Residue replacements in a minibinder against a Solanoideae LRR protein

The target is a disease resistance R13L4/SHOC-2-like LRR domain-containing protein from Solanoideae.

Target sequence: MALIGIISRELGNLTFLVSLDLGSNKFHGNLPQEMANLHRLKVLDLSFNSFSGEVPSWFGFLHQLQALNLGNNSFTGSIPSSFYNMPKLETLNLKFNSIEGQIPKVIGSLINLRVLNLIGNKLVGFIPTSLSNASRLETLEISYN

Starting binder sequence: MKMRLIAENDNGRLSEFEIYKEGDNLVLYLKTKDNKTKRYTFKSLDEALKTVKELLKELQKEQ

Modelled complex:
Amino acid sequence: MALIGIISRELGNLTFLVSLDLGSNKFHGNLPQEMANLHRLKVLDLSFNSFSGEVPSWFGFLHQLQALNLGNNSFTGSIPSSFYNMPKLETLNLKFNSIEGQIPKVIGSLINLRVLNLIGNKLVGFIPTSLSNASRLETLEISYN
Amino acid sequence: MKMRLIAENDNGRLSEFEIYKEGDNLVLYLKTKDNKTKRYTFKSLDEALKTVKELLKELQKEQ
């Protein structure tokens, strides 16, 4: 049976977490800002839930993140420029949300990025030329925008 | 359908927690490196997460 409900702010008290996988549940609502306290987090998988609200800019406080998966939720807003604060990011998966705006130029500063999946959103504009700086990129999925 | 949390203490020791829904209850499993599996039952996610915090606090003392 799936876990259901809103994510508790108590999660932000677990500051030793390095990996958090909430994928394939029935969580909904906005992510609590207290998750910005998880400064050691390397892997965050929230995929296949019903999370909503704008993609939080406070993800930028998670300087150790290597993998961020928000796929298959109801996130809105644009990709925050604060993502440049996650220089260790190797995987960024935002597929199948309602994310809008342009791919921010700062995405090119993610030099460790191997996977960028933006399929199935409301993005507009061109792929920024700065993305060529992400020389480790192996997978770029941008269809259905 | 589960929630999986991995914590690392200052000595690099990993602790893995899994939270499952079983009926109307939540069940927390704790597995530490080379350690036993412990099982706890709760009525809410808040209670489970507070228990994870206390368990991590105790595991820190066992360095």

All structures and changes in binding described here are predictions, not measurements.

The first mutant introduces p.Lys2Phe and p.Met3Arg into the starting binder, which is the initial reference. Lys2 forms a backbone hydrogen bond with target Asn25, and Met3, on the first strand, rests against target Leu3 and Leu22. The mutant ranks far worse and cannot be placed reliably on the target. A charged arginine among leucines is a plausible cause, although the two replacements are not separated.

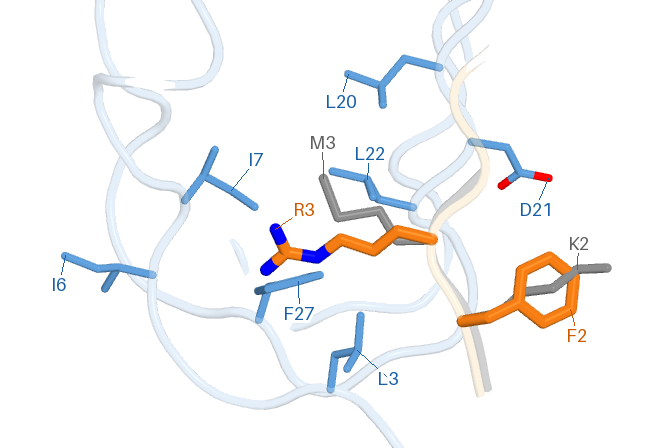
Binder p.Lys2Phe and p.Met3Arg, with old side chains in gray and new ones in orange, near target Leu3, Leu22 and Phe27 in blue. Each close-up shows one of several predicted models, with close polar atoms joined by dashes; some don't hold up in repeat predictions, and the text doesn't count them.

The next mutant combines p.Leu5Tyr on the first strand with p.Gln60Phe on the helix. Leu5 contacts target Leu17 and Leu20, and Gln60 contacts target Phe16. The modelled interface deteriorates sharply. Both positions keep their partners, Tyr5 also reaches target Leu11, and binder Phe17 meets target Leu17, so lost contacts do not explain the result. The bulky, hydroxyl-bearing tyrosine may fit poorly among the leucines, but Phe60 could also contribute.

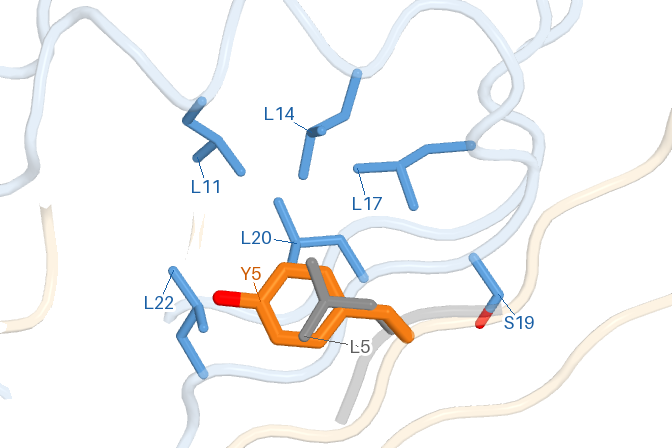
Binder p.Leu5Tyr near target Leu11, Leu17 and Leu20.

Replacements p.Ala7Val and p.Glu8Thr alter the end of the first strand. Ala7 touches target Phe16 and Leu17, while Glu8 contacts target Val18 and forms backbone hydrogen bonds with Phe16 and Arg40. This pair ranks worse. Most contacts persist, but binder positions 8 and 10 lose their links to target Arg40, and Met3 leaves target Leu3. Adjacent branched side chains may shift the strand, though neither can be blamed individually.

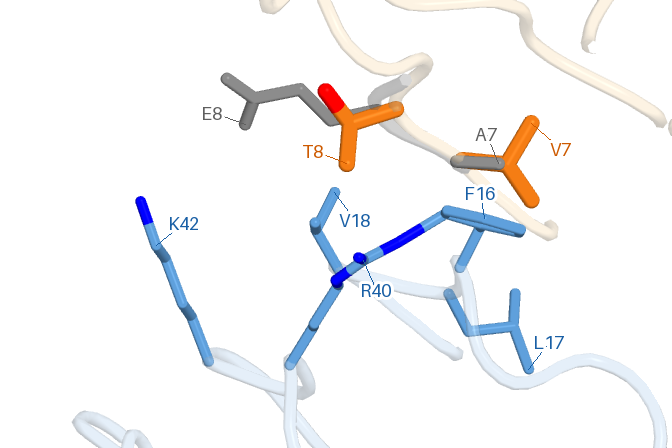
Binder p.Ala7Val and p.Glu8Thr near target Phe16, Leu17, Val18 and Arg40.

In the mutant carrying p.Leu5Met and p.Lys61Ala, the original leucine lies against target Leu17 and Leu20, and the helical lysine has no stable target partner. The pair is predicted to be harmless but brings no gain. Met5 retains both leucine contacts, while Met3 loses target Leu3. Flexible, nonpolar methionine appears to be an adequate substitute here.

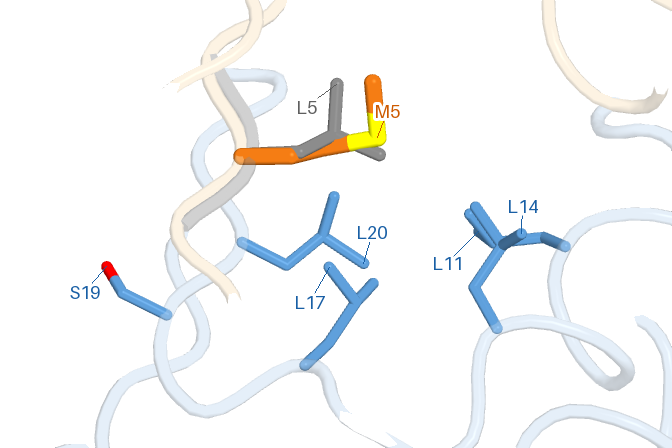
Binder p.Leu5Met near target Leu17 and Leu20.

The replacement p.Asp10Asn neutralizes a loop residue that forms a salt bridge with target Arg40. The ranking is essentially unchanged. Asn10 hydrogen-bonds to the same arginine, suggesting that a polar partner suffices without the negative charge.

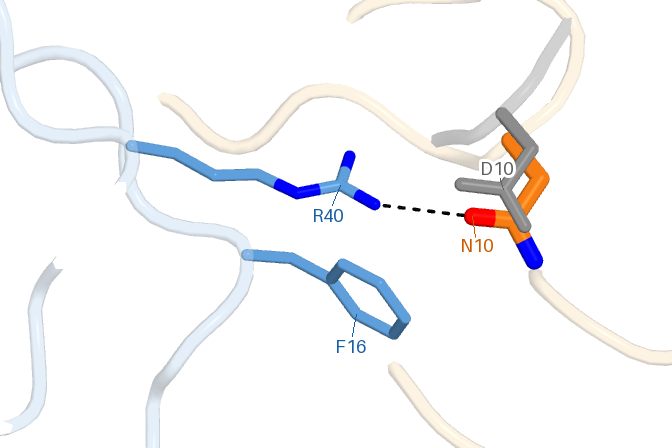
Binder p.Asp10Asn near target Phe16 and Arg40.

At the binder's amino terminus, p.Met1Gly removes a side chain that touches the target's own Met1 and Ala2. The change is predicted to boost binding, and this mutant becomes the reference. Gly1 forms a hydrogen bond between its backbone and that of target Met1, while binder Met3 loses contact with target Leu3. Glycine's small size and flexibility probably let the two backbones approach.

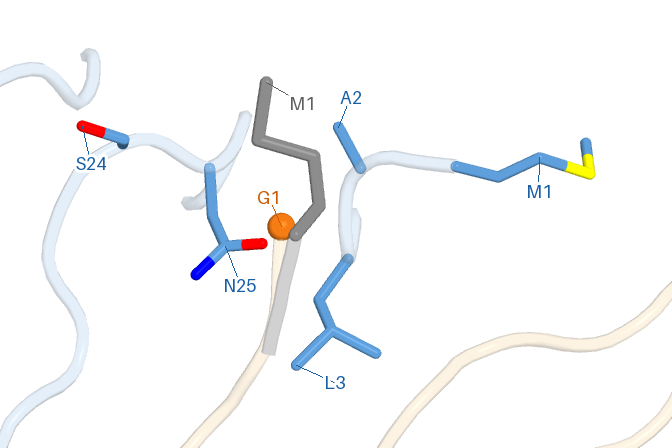
Binder p.Met1Gly near target Met1, Ala2 and Leu3.

On this Gly1 background, p.Gln60Asp shortens and charges the helix residue beside target Phe16. The mutant ranks level with the reference. Asp60 only grazes the ring, which implies that the glutamine contact contributes little.

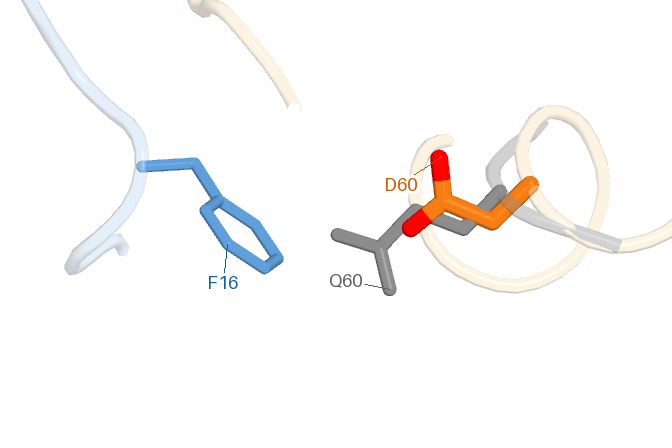
Binder p.Gln60Asp near target Phe16.

With p.Met3Ile, a branched side chain replaces the strand methionine that now contacts only target Leu22. The modelled interface neither improves nor deteriorates. Ile3 reaches target Leu3 and Phe27 as well as Leu22, so this hydrophobic patch seems to accept either residue without rewarding the broader contact.

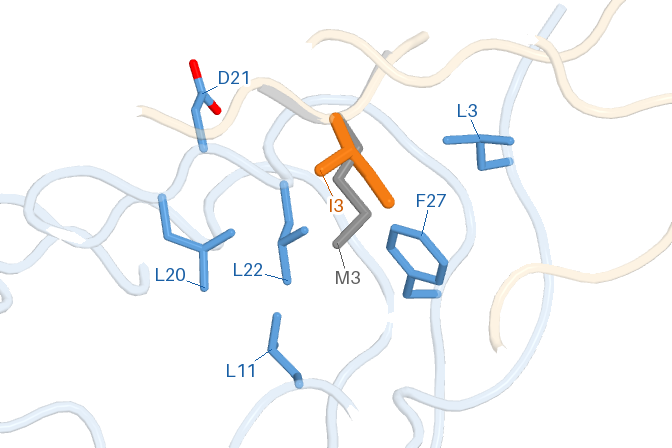
Binder p.Met3Ile near target Leu3, Leu22 and Phe27.

Another mutant pairs p.Met3Ile with p.Lys50Arg. In the reference, Met3 meets target Leu22 and the helical Lys50 lies against target Glu10. Predicted binding stays about the same. Ile3 again adds target Leu3 and Phe27, and Arg50 gains a salt bridge with target Glu10. The cost of drawing these charges out of water may offset their attraction.

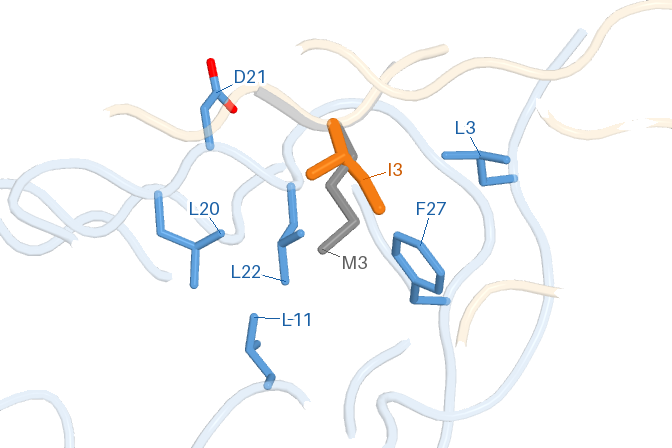
Binder p.Met3Ile with target Leu3, Leu20, Leu22 and Phe27.

On the second strand, p.Lys21Ala truncates a side chain that leans on target Met1. The replacement is predicted to be harmless. Ala21 makes only faint contact with target Met1, Ala2 and Leu3, so the long lysine appears dispensable.

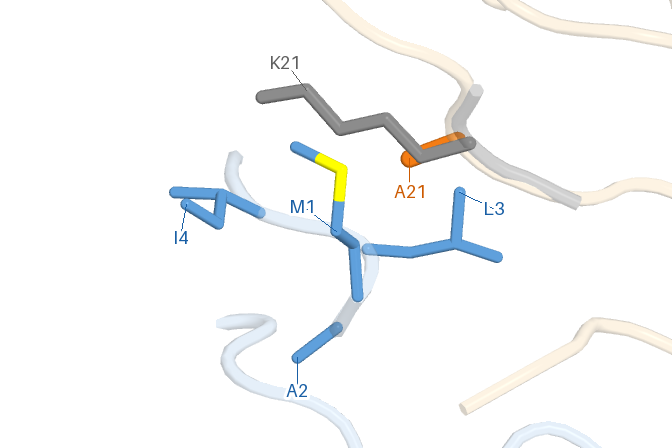
Binder p.Lys21Ala near target Met1, Ala2 and Leu3.

The combination of p.Met3Ile and p.Thr37Lys changes the methionine beside target Leu22 and a fourth-strand threonine with no lasting target contact. It ranks alongside the reference. Ile3 spreads across target Leu3, Leu22 and Phe27 as before, and Lys37 finds no stable partner, which probably explains why it adds nothing.

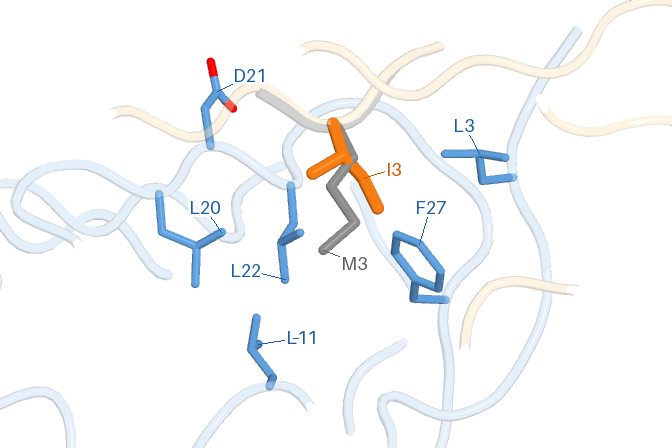
Binder p.Met3Ile beside target Leu3, Leu22 and Phe27.

The replacement p.Lys21Tyr puts an aromatic ring in place of the lysine touching target Met1. No clear change in ranking follows. Tyr21 contacts target Met1 and Leu3. Together with the alanine result, this suggests that side-chain size matters little at this position.

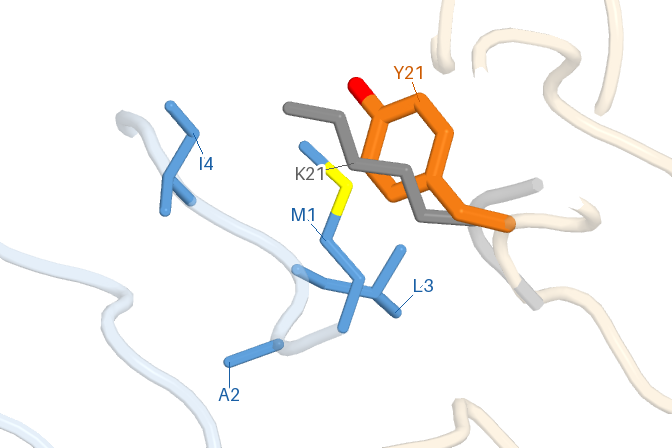
Binder p.Lys21Tyr near target Met1 and Leu3.

In the helix, p.Leu45Ile and p.Leu49Gly are made together. Leu45 rests on target Phe27, and Leu49 on target Glu10 and Leu11. The pair is predicted to diminish binding greatly. Ile45 has no stable contact, and Gly49 merely brushes target Leu14 and Phe16. Binder Val52, Lys53 and Leu56 now meet target Phe16, while Ile6, Ala7 and Asp10 lose side-chain contacts with target Val18, Leu17 and Arg40, respectively. Glycine removes hydrophobic bulk and favors helices poorly, so it may cause this rearrangement, although its effect is not isolated from that of Ile45.

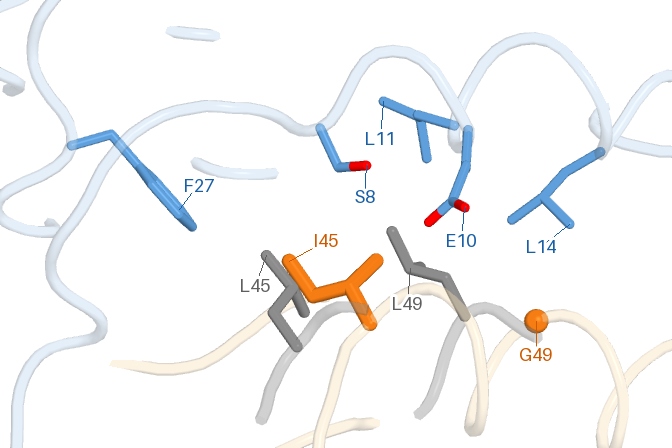
Binder p.Leu45Ile and p.Leu49Gly near target Glu10, Leu11, Leu14 and Phe27.

The replacement p.Arg4Leu affects a first-strand residue whose backbone pairs with that of target Asp21. The modelled interface holds steady. Leu4 keeps the hydrogen bond, consistent with a position that works through its main chain.

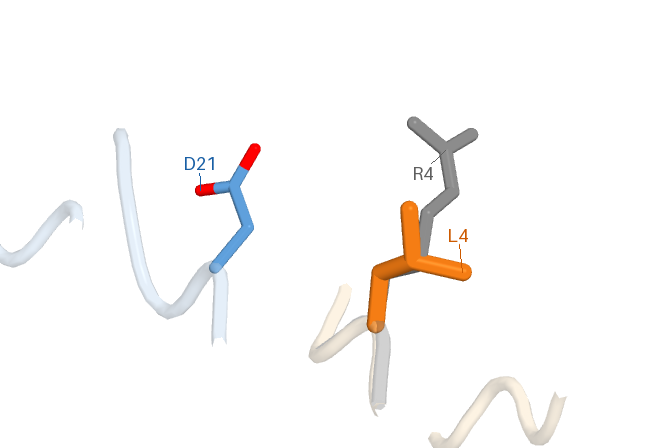
Binder p.Arg4Leu near target Asp21.

Next, p.Leu5Met is combined with p.Tyr29Asp. Leu5 contacts target Leu17 and Leu20, whereas Tyr29, on the third strand, has no persistent target contact. The mutant ranks better and becomes the reference, carrying Gly1, Met5 and Asp29 forward. Met5 keeps both leucine contacts, and Asp29 gains no stable partner. Binder Asn9 and Leu14 now touch target Phe16, while Glu8 loses its backbone hydrogen bond to target Arg40. Because Met5 brings no gain alongside p.Lys61Ala, Asp29 may act indirectly by adjusting the binder's sheet, but it is not tested alone and the credit belongs to the pair.

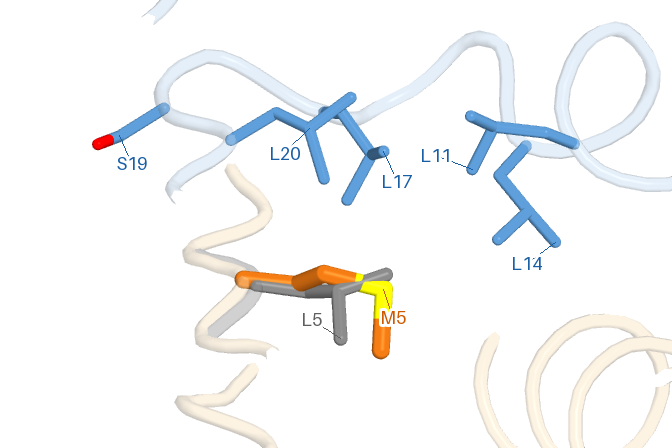
Binder p.Leu5Met with target Leu11, Leu14, Leu17 and Leu20.

In this background, p.Lys21Ala removes a lysine that now touches both target Met1 and Leu3. The effect on predicted binding is negligible. Ala21 only skims the target's amino terminus, again suggesting that this contact is peripheral.

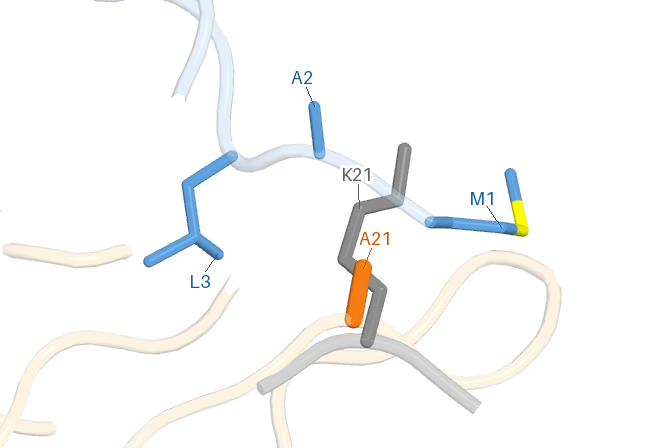
Binder p.Lys21Ala beside target Met1, Ala2 and Leu3.

Replacements p.Asn9Met and p.Leu49Pro alter the loop residue next to target Phe16 and the helix residue against target Glu10 and Leu11. Together they are predicted to be harmful. Pro49 keeps its partners, but Met9 has no stable contact. Binder Leu14 leaves target Phe16 as Leu56 moves onto it, Glu8 no longer rests on target Val18, and Asp46 loses its hydrogen bond to target Ser8. Proline lacks a backbone amide hydrogen and may distort the helix, although Met9 could share responsibility.

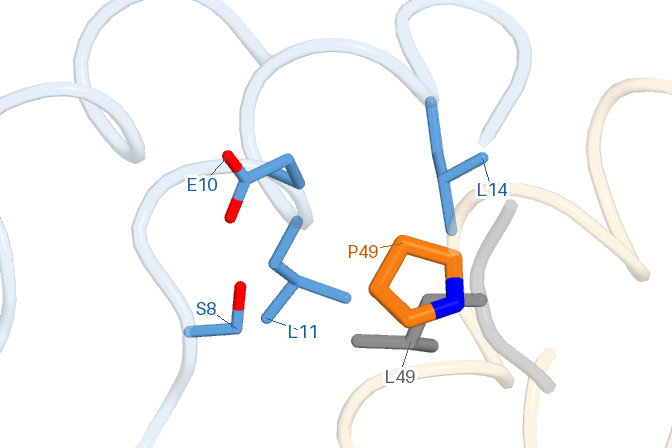
Binder p.Leu49Pro near target Ser8, Glu10 and Leu11.

A further mutant joins p.Met3Ile, at the contact with target Leu22, to p.Glu54Ala, at a helix position without a stable target partner. It ranks about equal to the reference. Ile3 once more adds target Leu3 and Phe27, and Ala54 remains unengaged. Methionine and isoleucine appear interchangeable in this background too.

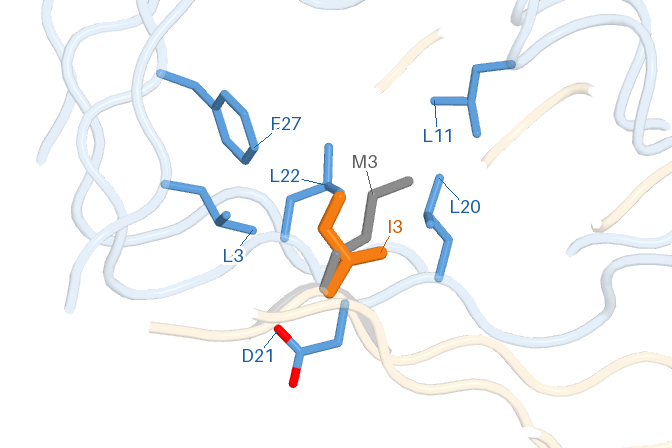
Binder p.Met3Ile among target Leu3, Leu22 and Phe27.

The pair p.Asn9Thr and p.Leu56Asn replaces the loop asparagine touching target Phe16 and a helix leucine with no sustained target contact. The modelled interface is about as favorable as before. Thr9 lightly touches target Arg40, and Glu8 regains its backbone hydrogen bond to that residue. Binder Asn56 and Val52 now contact target Phe16, while binder Leu14 and Gln60 release it. The ring seems able to exchange neighbors at little cost.

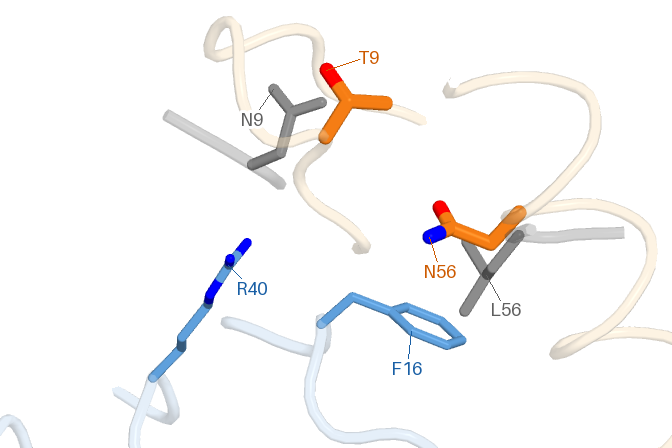
Binder p.Asn9Thr and p.Leu56Asn near target Phe16 and Arg40.

The best design overall carries p.Met1Gly, p.Leu5Met and p.Tyr29Asp. It ranks far better than the starting binder, and its interface is predicted with confidence.

Final binder sequence: GKMRMIAENDNGRLSEFEIYKEGDNLVLDLKTKDNKTKRYTFKSLDEALKTVKELLKELQKEQ

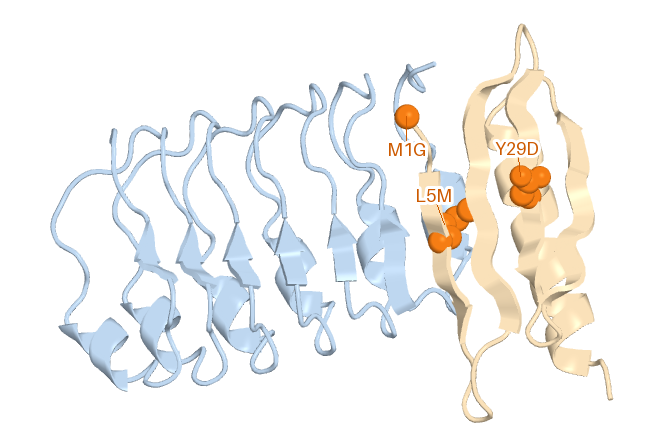
The whole final complex, with the target in pale blue, the binder in pale orange and the side chains that differ from the start as orange spheres.

For this target, the predictions favor a binder whose first strand pairs with the target backbone, through positions 4, 6 and 8, while presenting nonpolar side chains to a leucine-rich surface. Methionine or isoleucine suits position 3 against target Leu22, and leucine or methionine suits position 5 against target Leu17 and Leu20. The favored helix keeps Leu45 against target Phe27 and Leu49 against target Glu10 and Leu11. Glycine is preferred to methionine at position 1, although its hydrogen bond is not a stable feature of the final model, and Asp29 is favored in combination with Met5. Position 10 can offer target Arg40 either aspartate or asparagine. Binder positions 4, 21, 50 and 60 tolerate the replacements tried, and additional contacts alone do not ensure a better rank.

The predictions disfavor mutants that put arginine at position 3, tyrosine at position 5, branched residues in place of Ala7 and Glu8, or glycine or proline at position 49. Each of these warnings comes from a double replacement, so the individual causes remain inferences. Together they argue against placing charge or polar bulk on the target's leucines, and against disturbing the binder's paired strand or helix.